Designing a minibinder against an excisionase family DNA binding protein

The target is an excisionase family DNA binding protein from Eubacteriales, possibly just one domain of it.

Target sequence: MMEMYTVAEVSKKLRVRKSFVYELIYTRRLKALKLSERRIRIPSTALDEFIEKFSEEDEEEKGNYKAAGK

Starting binder sequence: MDREIQEGLDEIMMILADVVMSMEAMEVPMPRRIKRRLERLFREAKELFRGPPSRRKLRRVLRQARKTRAFARAFLRAKRELEAESGLQQQ

Structure prediction before any mutation:
């Protein structure tokens, strides 16, 4: 069973403004479904994937940053 | 209060997302003119978020975003009609 979130719900979960959630969709960093002209839904799996990728990129950057900074 | 600016920025970004999702759903490559307009609108929206707010600039950018969405919808409608019309029913 997969949960579906609204943009407002994702905004609250990530503690960001709605415009930022729309930006993530626009840049294709967050997958979303358009069920109708007024119904955008974000699957819970898409949100989990976004969070996982963000954590992975952050660790890689920190590793490279530390190795470069002597 | 910046409620008008916040709601306007939310709508601008919603429009940008809507156009991208609509093109993806139809498996249509984005025309260059639409892509350039979206990129310009995105940059202008970020300037409104970062700098001092301007109602005049907000209204102009929002109008341009709505025009871009209308153009994109007309383009997709025309493609859908041409594909539906063009070959399955003429014998």
């Amino acid at each position: 069973m997969m949960e579906m979130y609204t943009v407002a719900e994702v905004s609250k979960k990530l503690r960001v403004r709605k415009s930022f959630v729309y930006e993530l969709i626009y840049t294709r960093r967050l997958k979303a479904l358009k069920l109708s002209e007024r119904r955008i839904r974000i699957p819970s799996t898409a949100l989990d994937e976004f969070i996982e990728k963000f954590s992975e990129e952050d660790e890689e950057e920190k590793g490279n940053y530390k190795a470069a900074g002597k | 209060m910046d409620r008008e600016i916040q709601e306007g920025l939310d709508e601008i970004m919603m429009i940008l997302a809507d156009v991208v999702m609509s093109m993806e759903a139809m498996e249509v490559p984005m025309p260059r003119r639409i892509k350039r307009r979206l990129e310009r609108l995105f940059r202008e929206a970020k300037e409104l978020f970062r700098g001092p707010p301007s109602r005049r600039k907000l209204r102009r950018v929002l109008r341009q975003a709505r025009k871009t969405r209308a153009f994109a919808r007309a383009f997709l409608r025309a493609k859908r009609e041409l594909e539906a019309e063009s070959g399955l029913q003429q014998q």

Every structure and outcome we discuss is a computational prediction, not a measurement.

We begin with the binder swaps M14L and L38M. Binder M14 rests against target Y22, and binder L38 against target Y26. Here is the computed call for the pair: binding is flat. Both replacements keep their tyrosine partners, so these spots seem to tolerate similar hydrophobic side chains. The starting binder remains our working design, which changes only when a variant beats it.

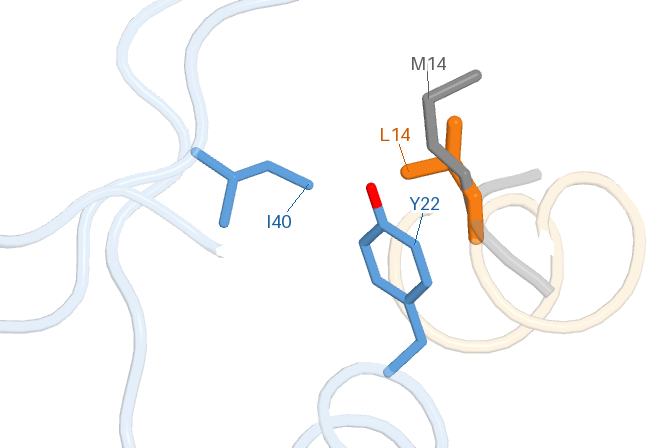
M14L beside target Y22 and I40, with the old side chain gray, the new one orange and target residues blue. Throughout, dashed lines are the polar contacts of just the one model drawn; only those that persist from model to model count as bonds in the text.

Next come L16V and E24N. Binder L16 touches target Y26, while E24 forms a salt bridge with target R28. The modelled interface afterward is plausibly far less stable. Valine still reaches Y26, but asparagine only grazes R28. The lost charge pair may matter, as may valine's poorer fit in a helix.

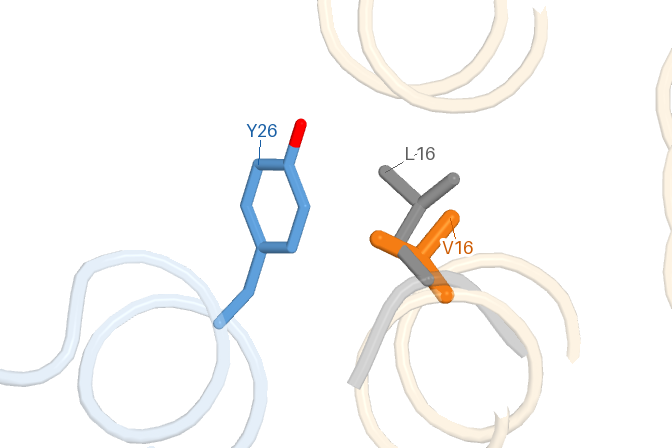
L16V beside target Y26.

Now take S22A and E24W, at the serine that hydrogen-bonds to target K34 and the glutamate paired with target R28. The predicted verdict is reduced binding. Alanine makes no lasting contact, and tryptophan lies against R28 without complementing its charge. Either polar loss could be responsible.

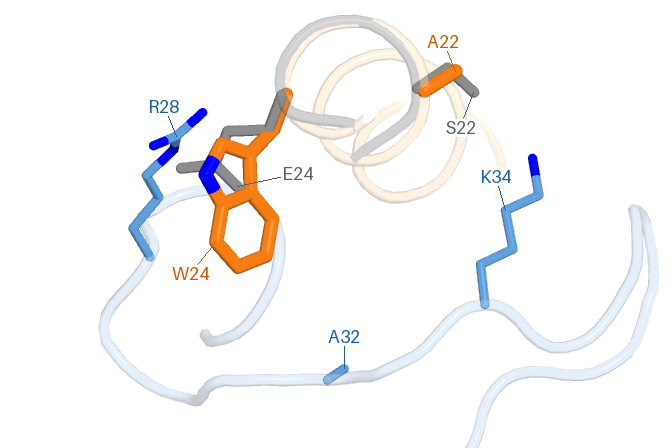
E24W and S22A with target R28, A32 and K34.

Consider M21Q with L38F. Binder M21 nestles among target I25, A32, K34 and I40, and L38 meets target Y26. Predicted binding after these swaps: sharply reduced, tentatively. The model cannot place the binder reliably. A polar amide probably suits that largely hydrophobic patch poorly, though phenylalanine could also cause crowding.

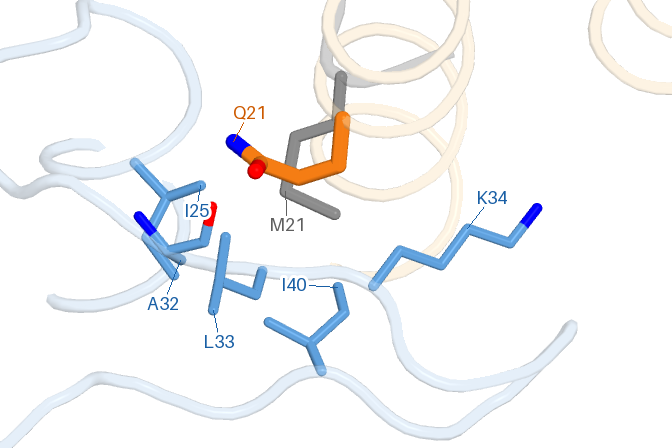
M21Q amid target I25, A32, L33, K34 and I40.

We turn to D10N and K46H. Binder D10 hydrogen-bonds to the backbone of target S19, and K46 pairs with target E23. Following these swaps, we expect the target to be bound far worse than by the working design. No dependable arrangement emerges. Both swaps give up a charge, which may have helped position the binder.

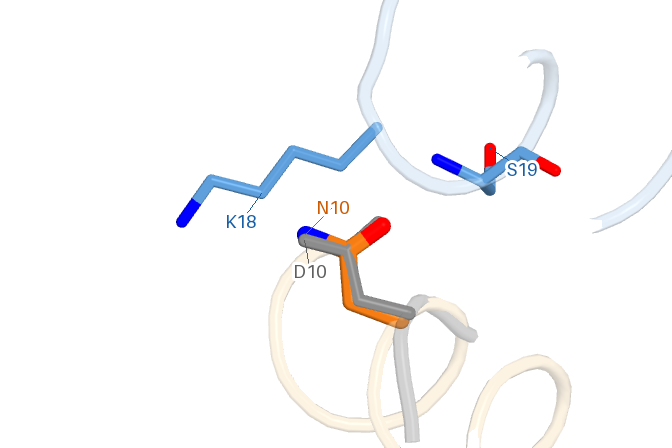
D10N, overlaid on the earlier design's pose, near target K18 and S19.

With D18E and F49K, we change a salt bridge partner of target K34 and a ring that brushes target R17. The computed call: binding is down. The longer acid keeps its bridge but approaches target E37, a possible source of repulsion. The lysine only skims target F20 and E23.

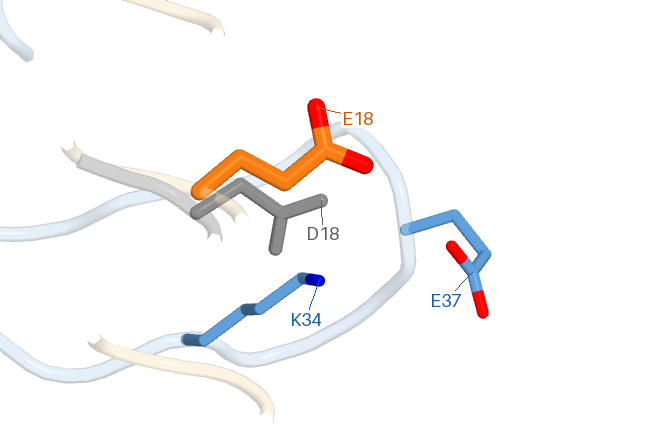
D18E with target K34 and E37.

L16V returns, now with A17W. Binder L16 contacts target Y26, and little A17 sits against target Y22 and I25. The predicted interface is plausibly much less stable, and the binder's placement becomes uncertain. Tryptophan may not fit where alanine did, but valine appears in both this large setback and an earlier one.

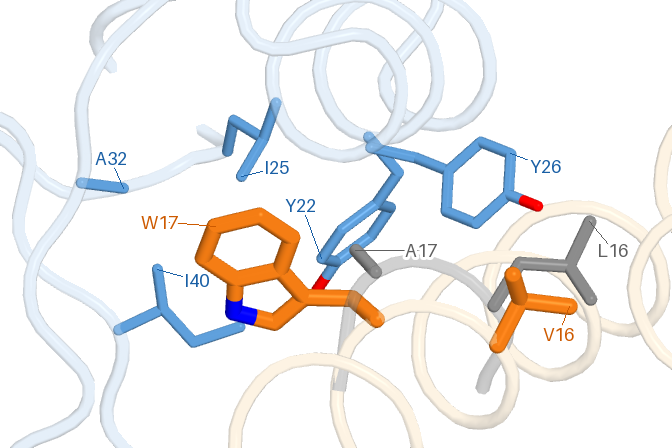
A17W and L16V with target Y22, I25 and Y26.

Then we have L9I and M13Q. Binder L9 just brushes target S19, whereas M13 lies across target S19, Y22 and E23. The computed verdict is greatly reduced binding, with no trustworthy picture of the complex. Losing methionine's hydrophobic surface is a reasonable suspect, although isoleucine could disturb the binder itself.

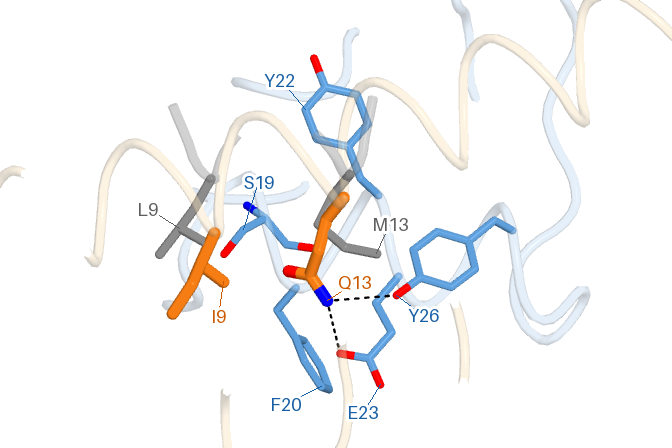
M13Q and L9I near target S19, Y22 and E23.

A17S and V20K alter the alanine against target Y22 and I25 and the valine against target Y26. Modelled binding to the target: reduced, tentatively. Serine and lysine hydrogen-bond to the backbones of Y22 and Y26 respectively, but the lysine nears positive target R28. Binder M21 also loses I25, and binder L38 loses Y26. The new hydrogen bonds apparently don't repay those costs.

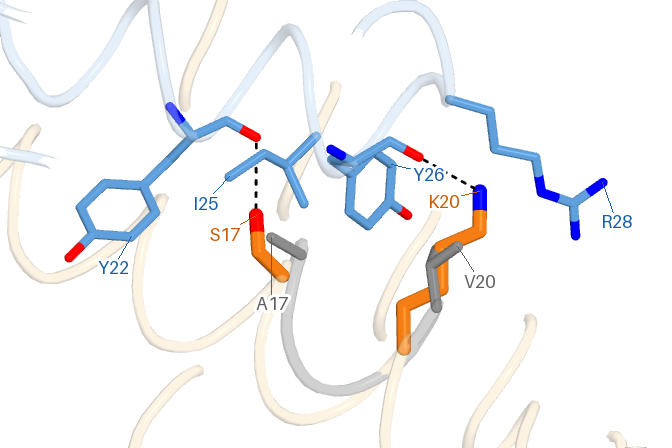
A17S and V20K with target Y22, I25, Y26 and R28.

On the second helix, we try E39Q and F42E. Binder E39 grazes target Y26, and F42 leans on target E23 and Y26. Following this pair, the target is predicted to be bound worse than by the working design. Glutamine changes little, while the new glutamate still touches Y26 but puts negative charge beside E23, the likelier problem.

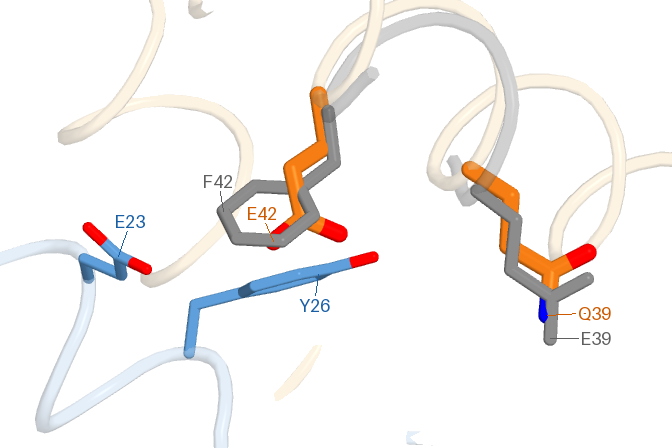
F42E and E39Q with target E23 and Y26.

On the third helix come R69E and R73D. Binder R69 has no persistent partner, and R73 sits near the similarly positive target K34. Here is the predicted call: binding is up. Binder E69 and E11 now both form salt bridges with target R38, and binder M14 touches it too. Better charge matching around that arginine probably helps, even with binder D73 near acidic target E37. We carry both swaps into the working design.

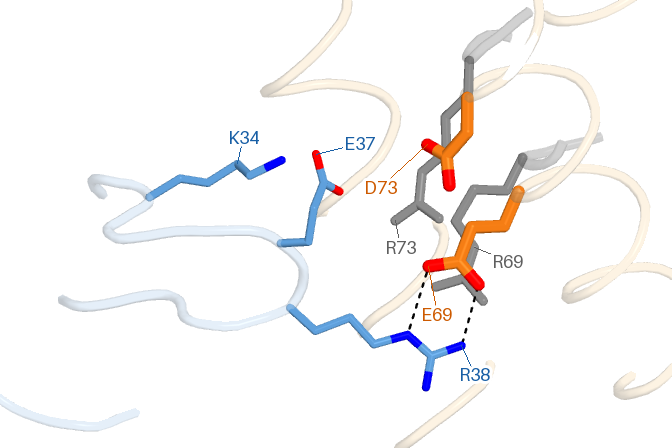
R73D and R69E with target K34, E37 and R38.

From there we make L9N and L38I, at leucines that now only lightly touch target S19 and Y26, respectively. The computed interface is plausibly far less stable. Isoleucine settles against Y26, while binder L16 loses that contact. This hardly explains so large a drop; perhaps the swaps unsettle the binder's own core.

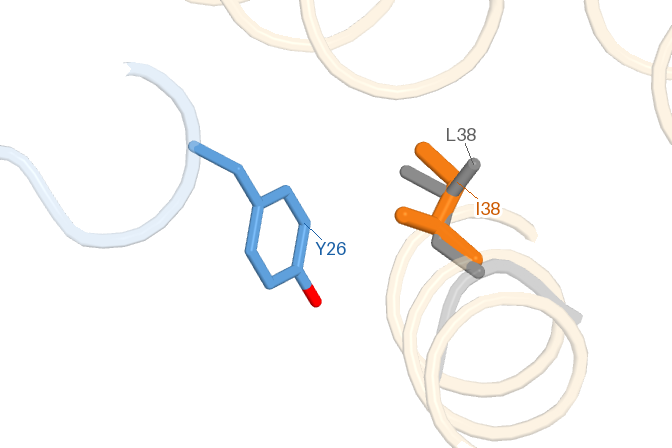
L38I beside target Y26.

Next are K46N and R66Q. Binder K46 bridges to target E23, and R66 lies near positive target R38. The modelled verdict is reduced binding. Each amide makes only glancing contact with the same neighbor. Losing the salt bridge seems to outweigh any relief from repulsion, which fits the earlier decline involving K46H.

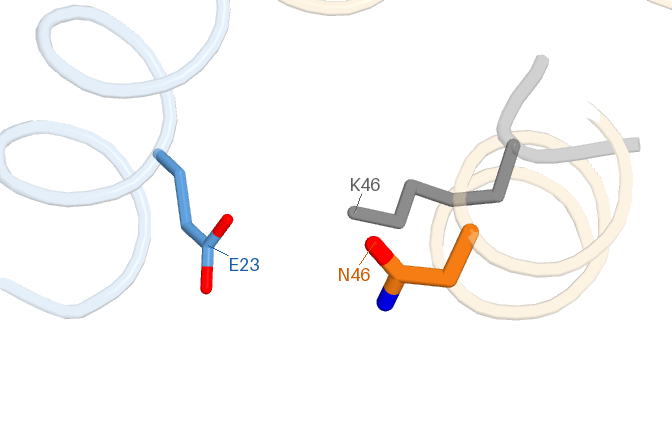
K46N beside target E23.

Now look at M21L and F49E. Binder M21 currently contacts target I25, A32, L33, K34 and I40, while F49 skims target S19. Predicted binding after the pair: improved, tentatively. Leucine keeps those partners except L33, and may fill the patch more neatly. Binder Q6 gains contacts with target R17 and S19, although binder E49 sits near acidic target E23. We cannot divide the credit, and both swaps join the working design.

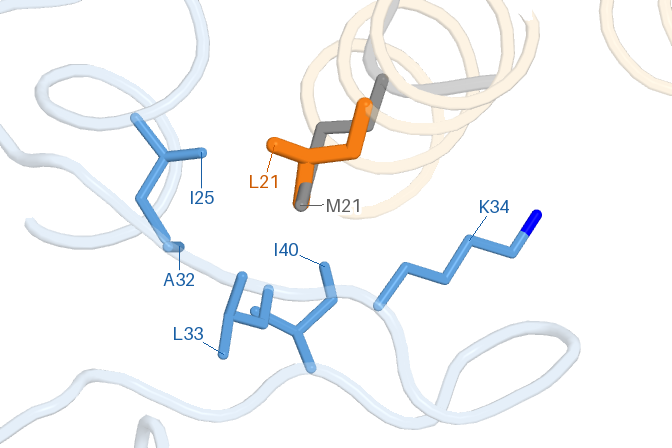
M21L amid target I25, A32, L33, K34 and I40.

E24I and E39Y replace the glutamate bridging to target R28 and the one grazing target Y26. Following these swaps, the target is expected to be bound about as well as by the working design, which we keep. Isoleucine rests against R28, and tyrosine makes a hydrogen bond to Y26 involving the backbone. So the salt bridge appears replaceable, at least in this combination.

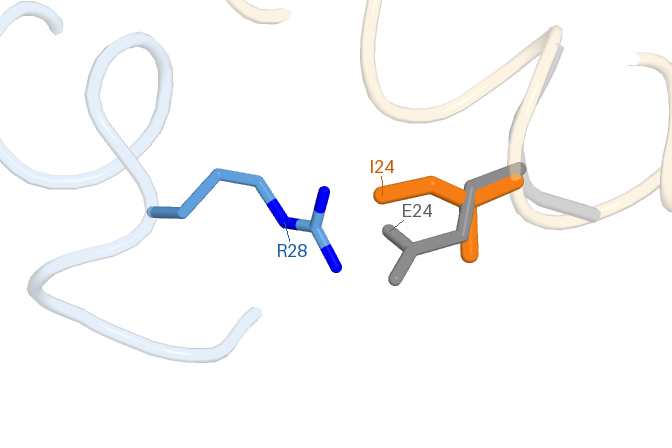
E24I beside target R28.

Take I15F with L16Y. Binder I15 brushes target R38, and L16 lies against target Y26. The computed call: binding is steeply down. The model finds no convincing placement. The added aromatic bulk may crowd the interface or the binder's core.

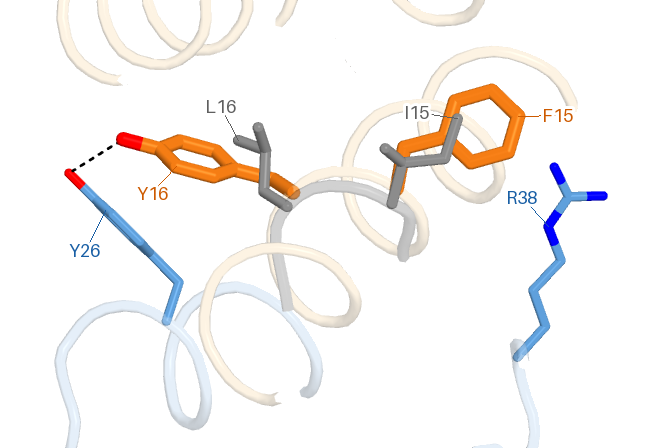
L16Y and I15F with target Y26 and R38.

We move to M1Q and E69L. Binder M1 touches target R17, and E69 bridges to target R38 while lying near acidic target E37. The modelled interface is plausibly as stable as before. Neither replacement holds a contact, and binder E11 loses its R38 bridge too. Perhaps the earlier gain owed more to removing positive charge than to making bridges. The working design stands.

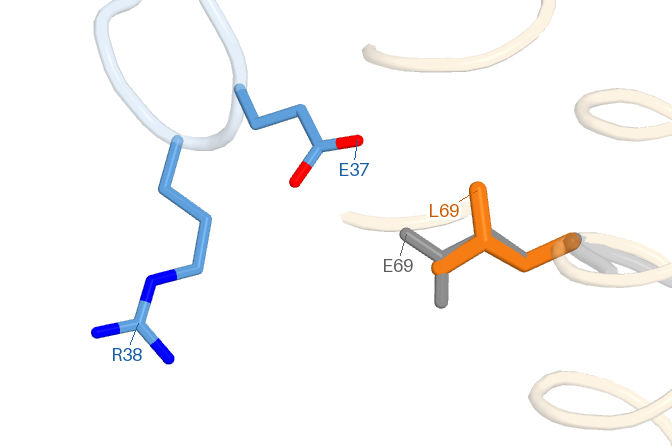
E69L with target E37 and R38.

Consider S22G and D73R. Binder S22 hydrogen-bonds to target K34, and D73 now has no regular partner. The predicted verdict is improved binding. Glycine largely lets go of K34, while the restored arginine forms a salt bridge with target E37, despite nearby target R38. That bridge plausibly helps, and may depend on the changes made since the start. Both swaps enter the working design.

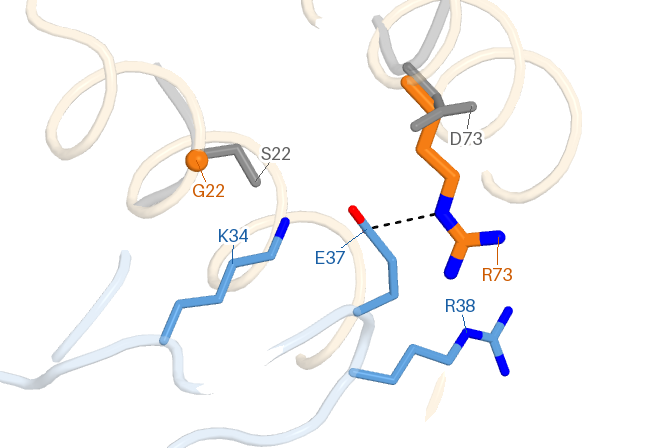
D73R and S22G with target K34, E37 and R38.

Then come M14N and G22S. Binder M14 lies against target Y22 and R38, and G22 only grazes target K34. Computed binding to the target: greatly reduced, tentatively. Asparagine keeps both neighbors and hydrogen-bonds to the R38 backbone, and serine regains K34, but binder Q6 loses target R17 and S19. Since earlier working designs accommodated serine, losing methionine's hydrophobic bulk is the stronger suspect.

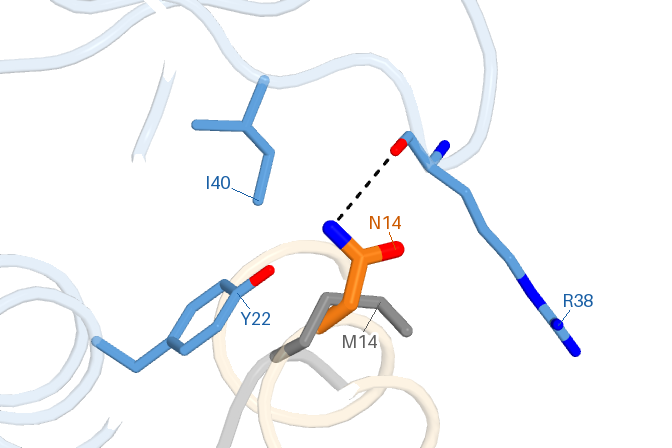
M14N with target Y22, R38 and I40.

Our best design overall is therefore the one reached with S22G and D73R. It differs from the start by M21L, S22G, F49E and R69E, and is predicted to bind far better, with a confidently modelled interface.

Final binder sequence: MDREIQEGLDEIMMILADVVLGMEAMEVPMPRRIKRRLERLFREAKELERGPPSRRKLRRVLRQARKTEAFARAFLRAKRELEAESGLQQQ

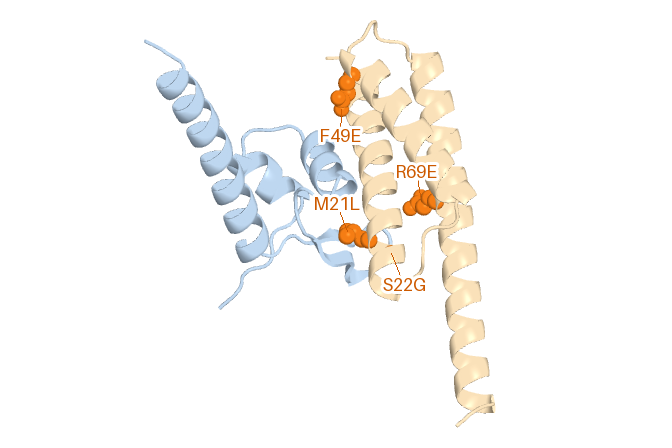
The final complex, target pale blue and binder pale orange, with side chains that differ from the start as orange spheres.

So what does this target want? Because the swaps came in pairs, our reading of any position is an inference. The predictions favor a hydrophobic face over target Y22, I25 and Y26, built from binder M13, M14, L16, a small A17, V20, L38 and F42. Binder L21 extends it into the patch around target A32 and I40.

Around that face, they favor matched polar partners: binder D10 at the backbone of target S19, D18 with target K34, K46 with target E23, and R73 with target E37. The bridges from binder E24 to target R28 and binder E69 to target R38 look more negotiable.

They disfavor polar replacements at binder positions 13, 14 and 21, large rings at 16 and 17, and trading hydrophobic side chains for like charges, as with binder K20 by target R28 or binder E42 by target E23. In these models, an extra hydrogen bond does not make up for a weakened hydrophobic face.